Designing a minibinder against the Rpn7 N-terminal domain

The surface that the binder covers on this target, a 26S proteasome regulatory subunit Rpn7 N-terminal domain-containing protein from Fagales, is built mostly of helices. It displays aromatic and aliphatic side chains, with a few polar and charged ones among them. The binder has 63 residues and three helices. All structures and outcomes here come from computation, and experiments might show something different.

Target sequence: MIADAELNLYFIQIGDKEEAMEQLKVTESKTVAVGQKMDLVFHTLQLGFFYMDFDLISKSIDKAKSLFEEGGDWERKNRLKVYEGLYCMSTRNFKKAASLFLDSISTFTTYELFPYDTFIFYTVLTSIITLDRVSLKQKIFRVFELLVRVSI

Starting binder: MRRRRDSRRSRLLAEVAARLSRYFRRRGINGPFHPYVIRVILFNPDGISPETLERILDFLEAI

In silico complex, binder last:
Amino acid sequence: MIADAELNLYFIQIGDKEEAMEQLKVTESKTVAVGQKMDLVFHTLQLGFFYMDFDLISKSIDKAKSLFEEGGDWERKNRLKVYEGLYCMSTRNFKKAASLFLDSISTFTTYELFPYDTFIFYTVLTSIITLDRVSLKQKIFRVFELLVRVSI
Amino acid sequence: MRRRRDSRRSRLLAEVAARLSRYFRRRGINGPFHPYVIRVILFNPDGISPETLERILDFLEAI
């Protein structure tokens, strides 16, 4: 949700990463539902990306994966793929980022991060970086097909 | 000779950065995550060849 991302920006702008983390921890201690716990992890991920705290991001991805195993739903699992793809892109693991993004195209609902056309743009960009010359020709045709679908 | 290669790579990186920034401005995308992603891509001294940077530019010019 765009409002949640703007709220995270507000906490960052008041300059207290530790206060934001403490509020998320307190809210988590009061939260029972696995899906809502995963939503708090997604907010933690947004905070981690803002401060470029890759240790926090990596641990939060692992936590979200463990929560999914406890009974998480597939909608949140599909969103987690996009968050993990963004992490991989940010740590120069472009092959894994492209794979995660390509796998997410048909199920994309991670609108709190970016609109669908921006997601496709990142998918194209990571694919271009990853591919050798032969694979690039084949993947370029697929990428243009995806852009046409987005334009519809 | 080495200075010329570094200069070409630096110009391509700057042009990629400029076009990415224009793309995000055109789309109204101003979140904090996108500047960090652009920065990581641009500060990969061993990972993105000039040929790949040119392909990125060709793609950005097509959209």

Each step mutates the incumbent, the best design so far, and is compared with it. Mutated residues always belong to the binder, and the residues they touch to the target.

The first step puts tyrosine in place of Phe24 and threonine in place of Pro45. Phe24, in helix 1, packs against the target's Phe121 and Tyr122, while Pro45, in a loop, grazes Arg92. Predicted affinity hardly changes, and neither mutation is kept. Tyr24 hydrogen-bonds to Tyr122 but gives up the ring packing, possibly an even trade. Thr45 has no lasting contact.

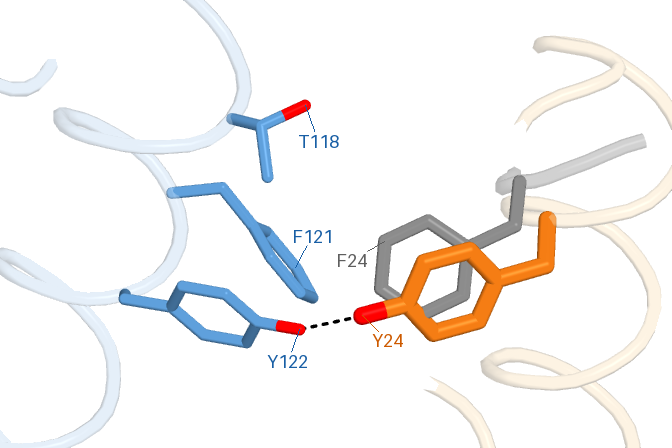
Tyrosine (orange, new) in place of Phe24 (gray, old), with the target's Thr118, Phe121 and Tyr122 in blue. The close-ups each come from a single predicted structure, whose polar contacts are dashed; the text follows the consensus of the predictions, so the two can differ.

Next come leucine in place of Val37 and threonine in place of Phe43, both in helix 2. Val37 rests on the target's Met89 and Tyr122, and the backbone of Phe43 hydrogen-bonds to Arg92. The pair is predicted to improve binding and enters the incumbent. Leu37 keeps the same partners, and Thr43 also bonds to Arg92. Leucine's longer reach and greater helix propensity may help, but the two contributions cannot be separated.

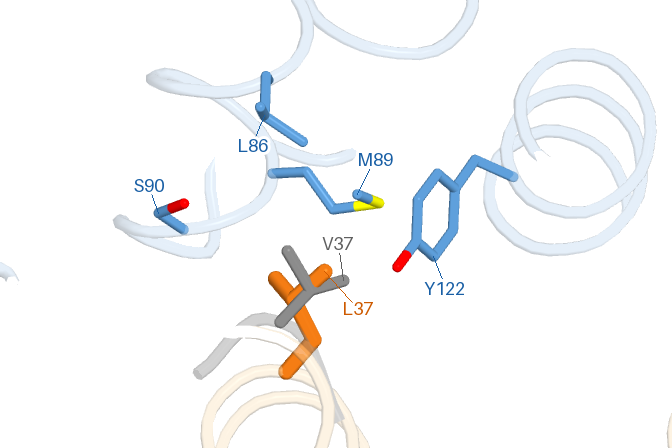
Leucine in place of Val37, with the target's Leu86, Met89, Ser90 and Tyr122.

Methionine in place of Phe24 removes the ring that lies against the target's Phe121 and Tyr122. The variant comes out level in the prediction, so the incumbent stays. Met24 finds no steady partner, while the binder's Phe33 gains packing on the target's Met52 and Phe54, which may compensate.

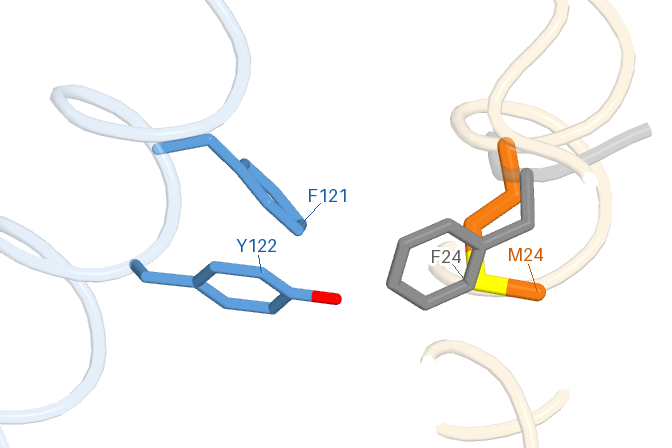
Methionine in place of Phe24, with the target's Phe121 and Tyr122.

Tryptophan in place of Phe24 offers the same target residues a larger ring. The computed effect is neutral, and phenylalanine remains. Trp24 keeps both partners and also reaches Thr118, so there seems to be room for bulk but little reward for it.

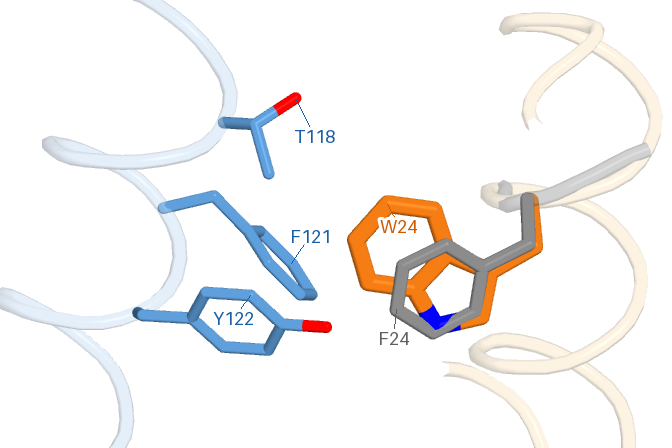
Tryptophan in place of Phe24, with the target's Thr118, Phe121 and Tyr122.

The following step combines methionine in place of Leu37, which touches the target's Met89 and Tyr122, with phenylalanine in place of Thr52, which touches Ile128 from helix 3. Predicted affinity decreases sharply, and both are discarded. The binder has no reliable placement, so new contacts cannot be read. The ring may crowd helix 3 against the target, or flexible methionine may fit less snugly than leucine.

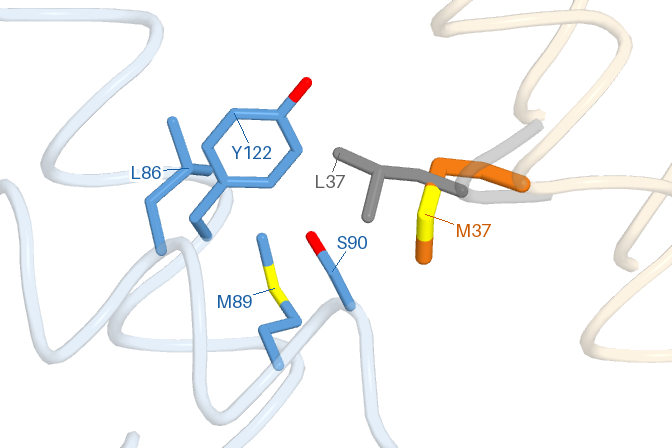
Methionine in place of Leu37, overlaid on the earlier pose, with the target's Leu86, Met89, Ser90 and Tyr122.

Threonine in place of Ile56 alters a helix 3 residue that packs against the target's Leu125 and Ile128. This single mutation is predicted to impair binding severely and is rejected. Again no dependable pose emerges. Threonine is branched like isoleucine but smaller and polar, which suggests that this patch needs a full hydrophobic side chain.

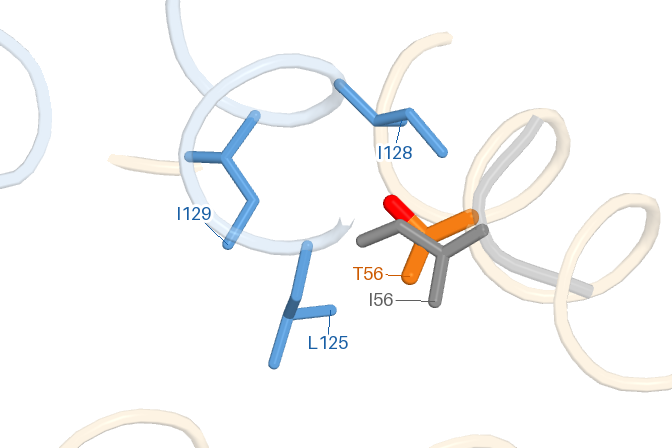
Threonine in place of Ile56, with the target's Leu125, Ile128 and Ile129.

Glutamate in place of Ile41 is then paired with proline in place of Ile56. From helix 2, Ile41 contacts the target's Phe94 and Leu125, while Ile56 contacts Leu125 and Ile128. The variant comes out far behind in the prediction and is dropped. Its position on the target is uncertain. Burying a charge is costly and proline disrupts helices, so either mutation could be responsible.

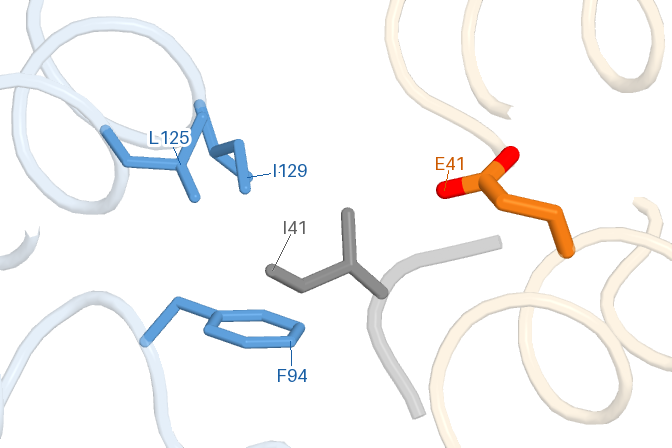
Glutamate in place of Ile41, overlaid on the earlier pose, with the target's Phe94, Leu125 and Ile129.

Leucine in place of Phe24 sets an aliphatic group where the ring meets the target's Phe121 and Tyr122. Predicted binding is essentially unchanged, as is the incumbent. Leu24 only brushes Tyr122, and the binder's Phe33 again picks up the target's Met52 and Phe54. Position 24 appears tolerant of varied large side chains.

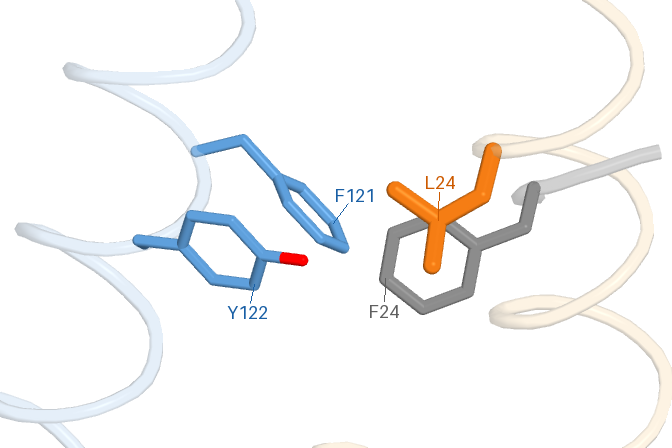
Leucine in place of Phe24, with the target's Phe121 and Tyr122.

Methionine in place of Pro35 changes a helix 2 residue with no steady target contact. The mutation is computed to be favorable and is carried forward. Met35 has no steady contact either, so the interface does not explain the gain. Replacing proline may steady the helix that carries the neighboring contact residues.

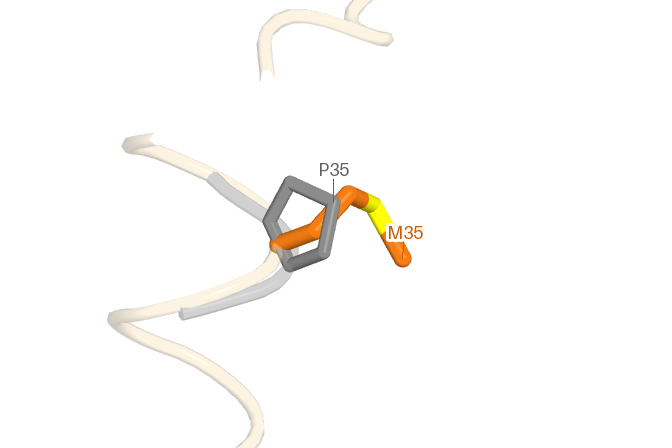
Methionine in place of Pro35, with no target residue near enough to show.

The next step introduces serine in place of Leu37, which now packs on the target's Met89, Ser90 and Tyr122, and threonine in place of Asn44, a loop residue against Arg92. Together they are predicted to impair binding and are not kept. Thr44 gains a hydrogen bond to Arg92 and packing on Phe94, but Ser37 scarcely reaches Met89 and Tyr122. The binder's Tyr36 also loses its bond to the target's Ser90 backbone. These losses probably outweigh the gains.

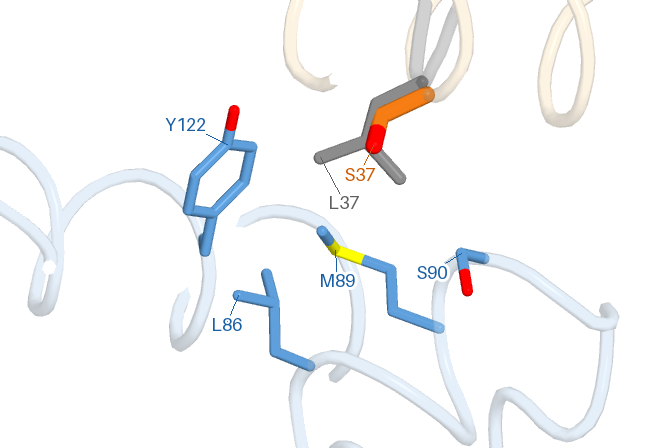
Serine in place of Leu37, with the target's Leu86, Met89, Ser90 and Tyr122.

Glutamate in place of Phe33 and valine in place of Ile41 both alter helix 2. Phe33 spans the target's Phe49, Met52, Leu86 and Ser90, and Ile41 touches Phe94 and Leu125. Predicted affinity decreases, so the incumbent stands. Glu33 retains only Phe49, Val41 merely grazes Arg92, and the binder's Tyr36 again loses its hydrogen bond. Despite some new packing elsewhere, both sites seem less well covered.

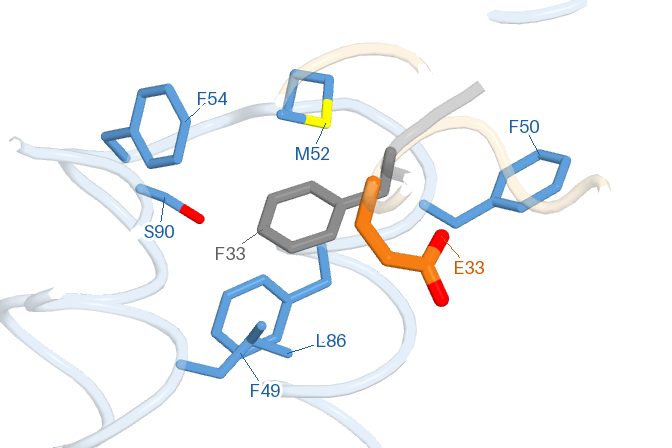
Glutamate in place of Phe33, with the target's Phe49, Phe50, Met52, Phe54, Leu86 and Ser90.

Valine in place of Ile41 is also tried with tryptophan in place of Ile29. Ile41 lies on the target's Phe94 and Leu125, while Ile29, in a loop, skims Thr118. The combination is computed to be unfavorable and is set aside. Trp29 packs on Thr118, and Val41 keeps its partners and adds Ile129. The binder's Leu37 gains the target's Leu86, while its Phe33 loses Ser90. These contacts give no clear explanation.

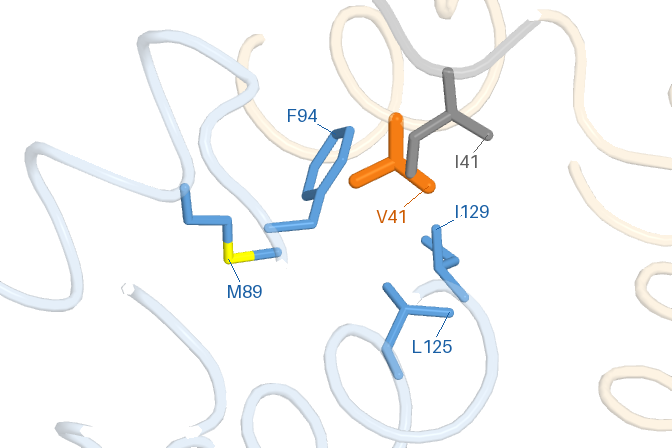
Valine in place of Ile41, with the target's Met89, Phe94, Leu125 and Ile129.

Aspartate in place of Glu51 shortens a helix 3 side chain that has no regular target partner. The prediction shows no real difference, and glutamate stays. Asp51 also makes no steady contact and preserves the charge, which probably accounts for the result.

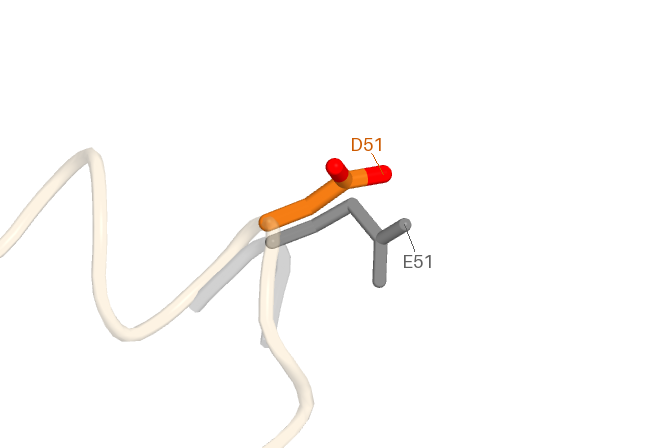
Aspartate in place of Glu51, with no target residue near enough to show.

Lysine in place of Arg27 comes with histidine in place of Tyr36. Arg27, in helix 1, forms a salt bridge with the target's Asp117. Tyr36, in helix 2, packs on Met52, Phe54 and Ser90 and hydrogen-bonds to the Ser90 backbone. Predicted affinity increases, and both join the incumbent. The new residues preserve all these interactions, while the binder's His34 loses packing on the target's Tyr122. The contacts do not reveal why the pair helps, or which member matters.

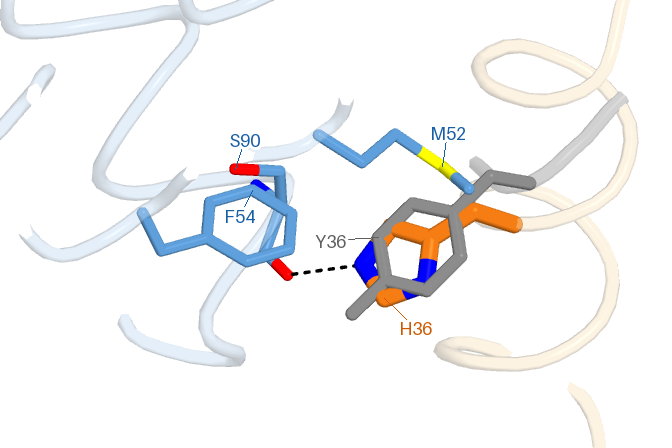
Histidine in place of Tyr36, with the target's Met52, Phe54 and Ser90.

Another step puts isoleucine in place of Leu37, which contacts the target's Met89, Ser90 and Tyr122, and asparagine in place of Ile56, which contacts Leu125. This design comes out behind in the prediction and is discarded. The pose shifts, with Ile37 against Phe121 and Tyr122. Asn56 hydrogen-bonds to the backbone of Ile128 and Leu131 and packs on Ile128 and Leu136. Other contacts form, but the binder's Thr52 loses the target's Ile128, and its Phe59 loses Phe121 and Val124. The new bonds apparently cannot replace the original hydrophobic fit.

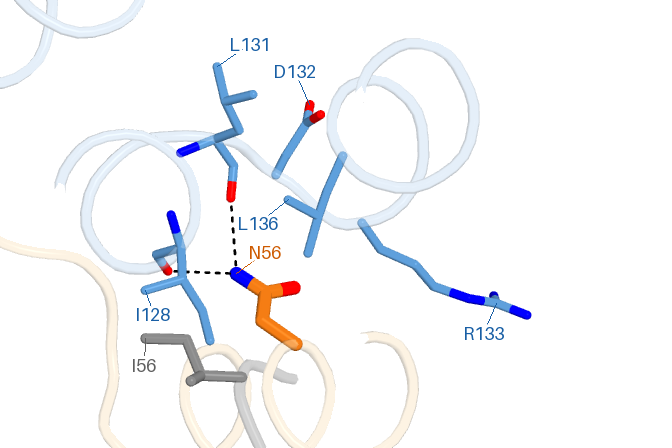
Asparagine in place of Ile56, with the old binder overlaid on the new pose beside the target's Ile128, Leu131, Asp132, Arg133 and Leu136.

Glutamine in place of Ile29 is combined with tyrosine in place of Phe59. Ile29 lightly touches the target's Thr118, and Phe59, in helix 3, packs on Phe121, Val124, Ile128 and Leu147. The result is computed to be favorable and becomes the incumbent. Gln29 hydrogen-bonds to Thr118, Tyr59 keeps the old packing except for Leu147, and the binder's Ile56 gains the target's Ile129. An amide plausibly suits the threonine hydroxyl, though neither mutation is tested alone.

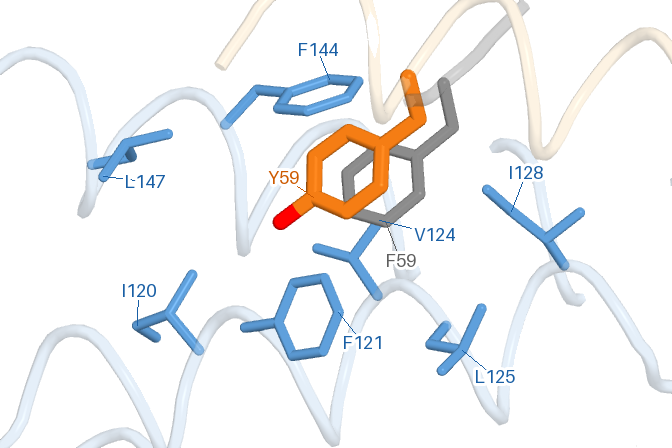
Tyrosine in place of Phe59, with the target's Ile120, Phe121, Val124, Leu125, Ile128, Phe144 and Leu147.

Next are arginine in place of Ala18, a helix 1 residue without steady target contact, and leucine in place of Phe33, which covers the target's Phe49, Met52, Leu86 and Ser90. The pair is predicted to impair binding and is rejected. Arg18 finds no partner, and Leu33 holds only Phe49, although the binder's Gln29 and His34 gain contacts. Since glutamate gave up the same packing, position 33 probably needs the breadth of a ring.

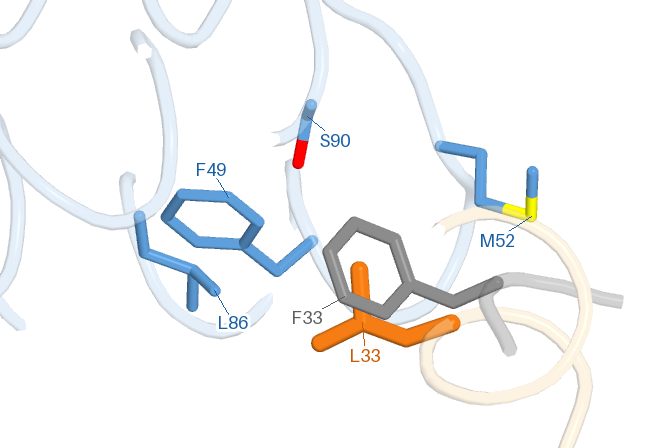
Leucine in place of Phe33, with the target's Phe49, Met52, Leu86 and Ser90.

Leucine in place of Phe24 returns alongside isoleucine in place of Thr52. Phe24 contacts the target's Phe121 and Tyr122, and Thr52 contacts Ile128. Predicted affinity holds steady, and neither is adopted. Leu24 keeps Phe121, and Ile52 switches to Ile129. The binder's Leu20, Gln29 and Phe33 gain packing, but its Gln29 loses the hydrogen bond and its Ile56 loses the target's Ile129. The changes may simply cancel.

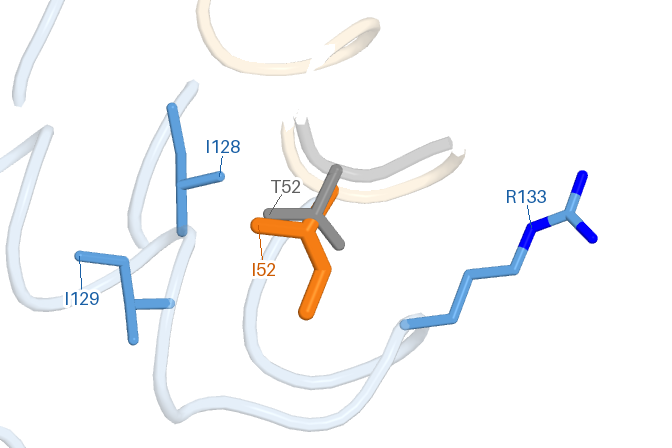
Isoleucine in place of Thr52, with the target's Ile128, Ile129 and Arg133.

Methionine in place of Gly28 and tyrosine in place of Gln29 alter the loop after helix 1. Gly28 has no steady contact, and Gln29 hydrogen-bonds to the target's Thr118. The computed effect is negligible, leaving the incumbent in place. Met28 finds no partner, while Tyr29 both bonds to Thr118 and packs on it. The binder's His34 gains a bond to the target's Tyr122, and its Ile56 loses Ile129. Tyrosine seems able to fill glutamine's role.

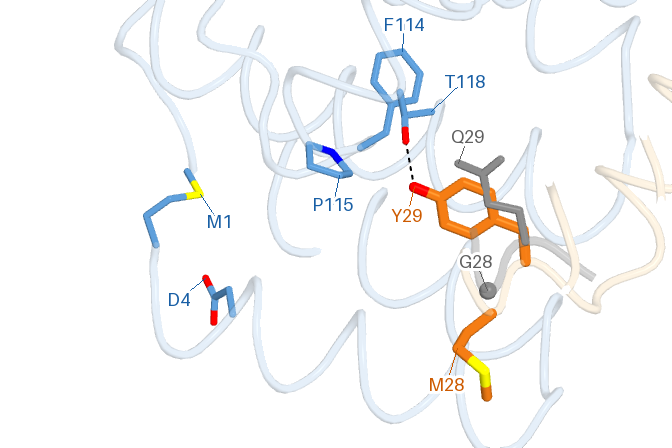
Tyrosine in place of Gln29 and methionine in place of Gly28, with the target's Met1, Asp4, Phe114, Pro115 and Thr118.

The best design overall carries Lys27, Gln29, Met35, His36, Leu37, Thr43 and Tyr59. It comes out far ahead of the starting binder in the prediction, with a confidently modelled interface.

Final binder: MRRRRDSRRSRLLAEVAARLSRYFRRKGQNGPFHMHLIRVILTNPDGISPETLERILDYLEAI

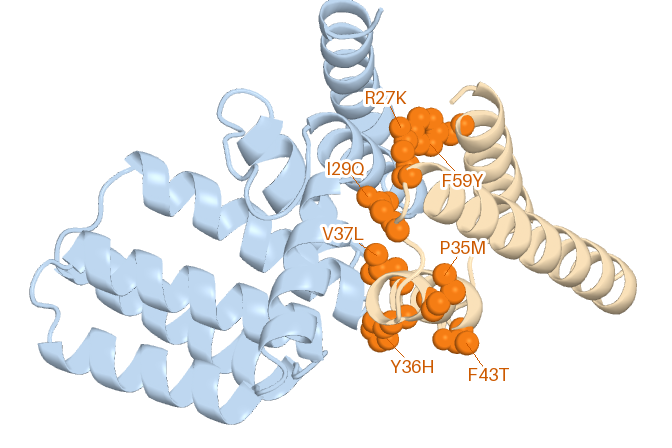
The final complex, with the target pale blue, the binder pale orange and side chains that differ from the start as orange spheres.

Against this target, the predictions favor a broad hydrophobic face supplied by helices 2 and 3. The binder's position 33 suits an aromatic ring over the target's Phe49, Met52 and Leu86, and position 37 a leucine against Met89 and Tyr122. Isoleucines at 41 and 56 cover the target's Leu125 and Ile129, and an aromatic residue at 59 lies on Phe121, Val124 and Ile128. Around this face, the favored design places a positive charge at 27 for the target's Asp117 and hydrogen-bonding residues at 29 for Thr118, at 36 for the Ser90 backbone and at 43 for Arg92. Position 24 accepts various large side chains, and position 35 does better with methionine than with proline.

The predictions argue most directly against a small polar residue at binder position 56. With less certainty, because these mutations come in pairs, they also disfavor proline or asparagine there, losing the ring at 33, replacing leucine at 37, shrinking or charging position 41, and phenylalanine at 52. In these models, an added hydrogen bond does not reliably make up for lost hydrophobic packing.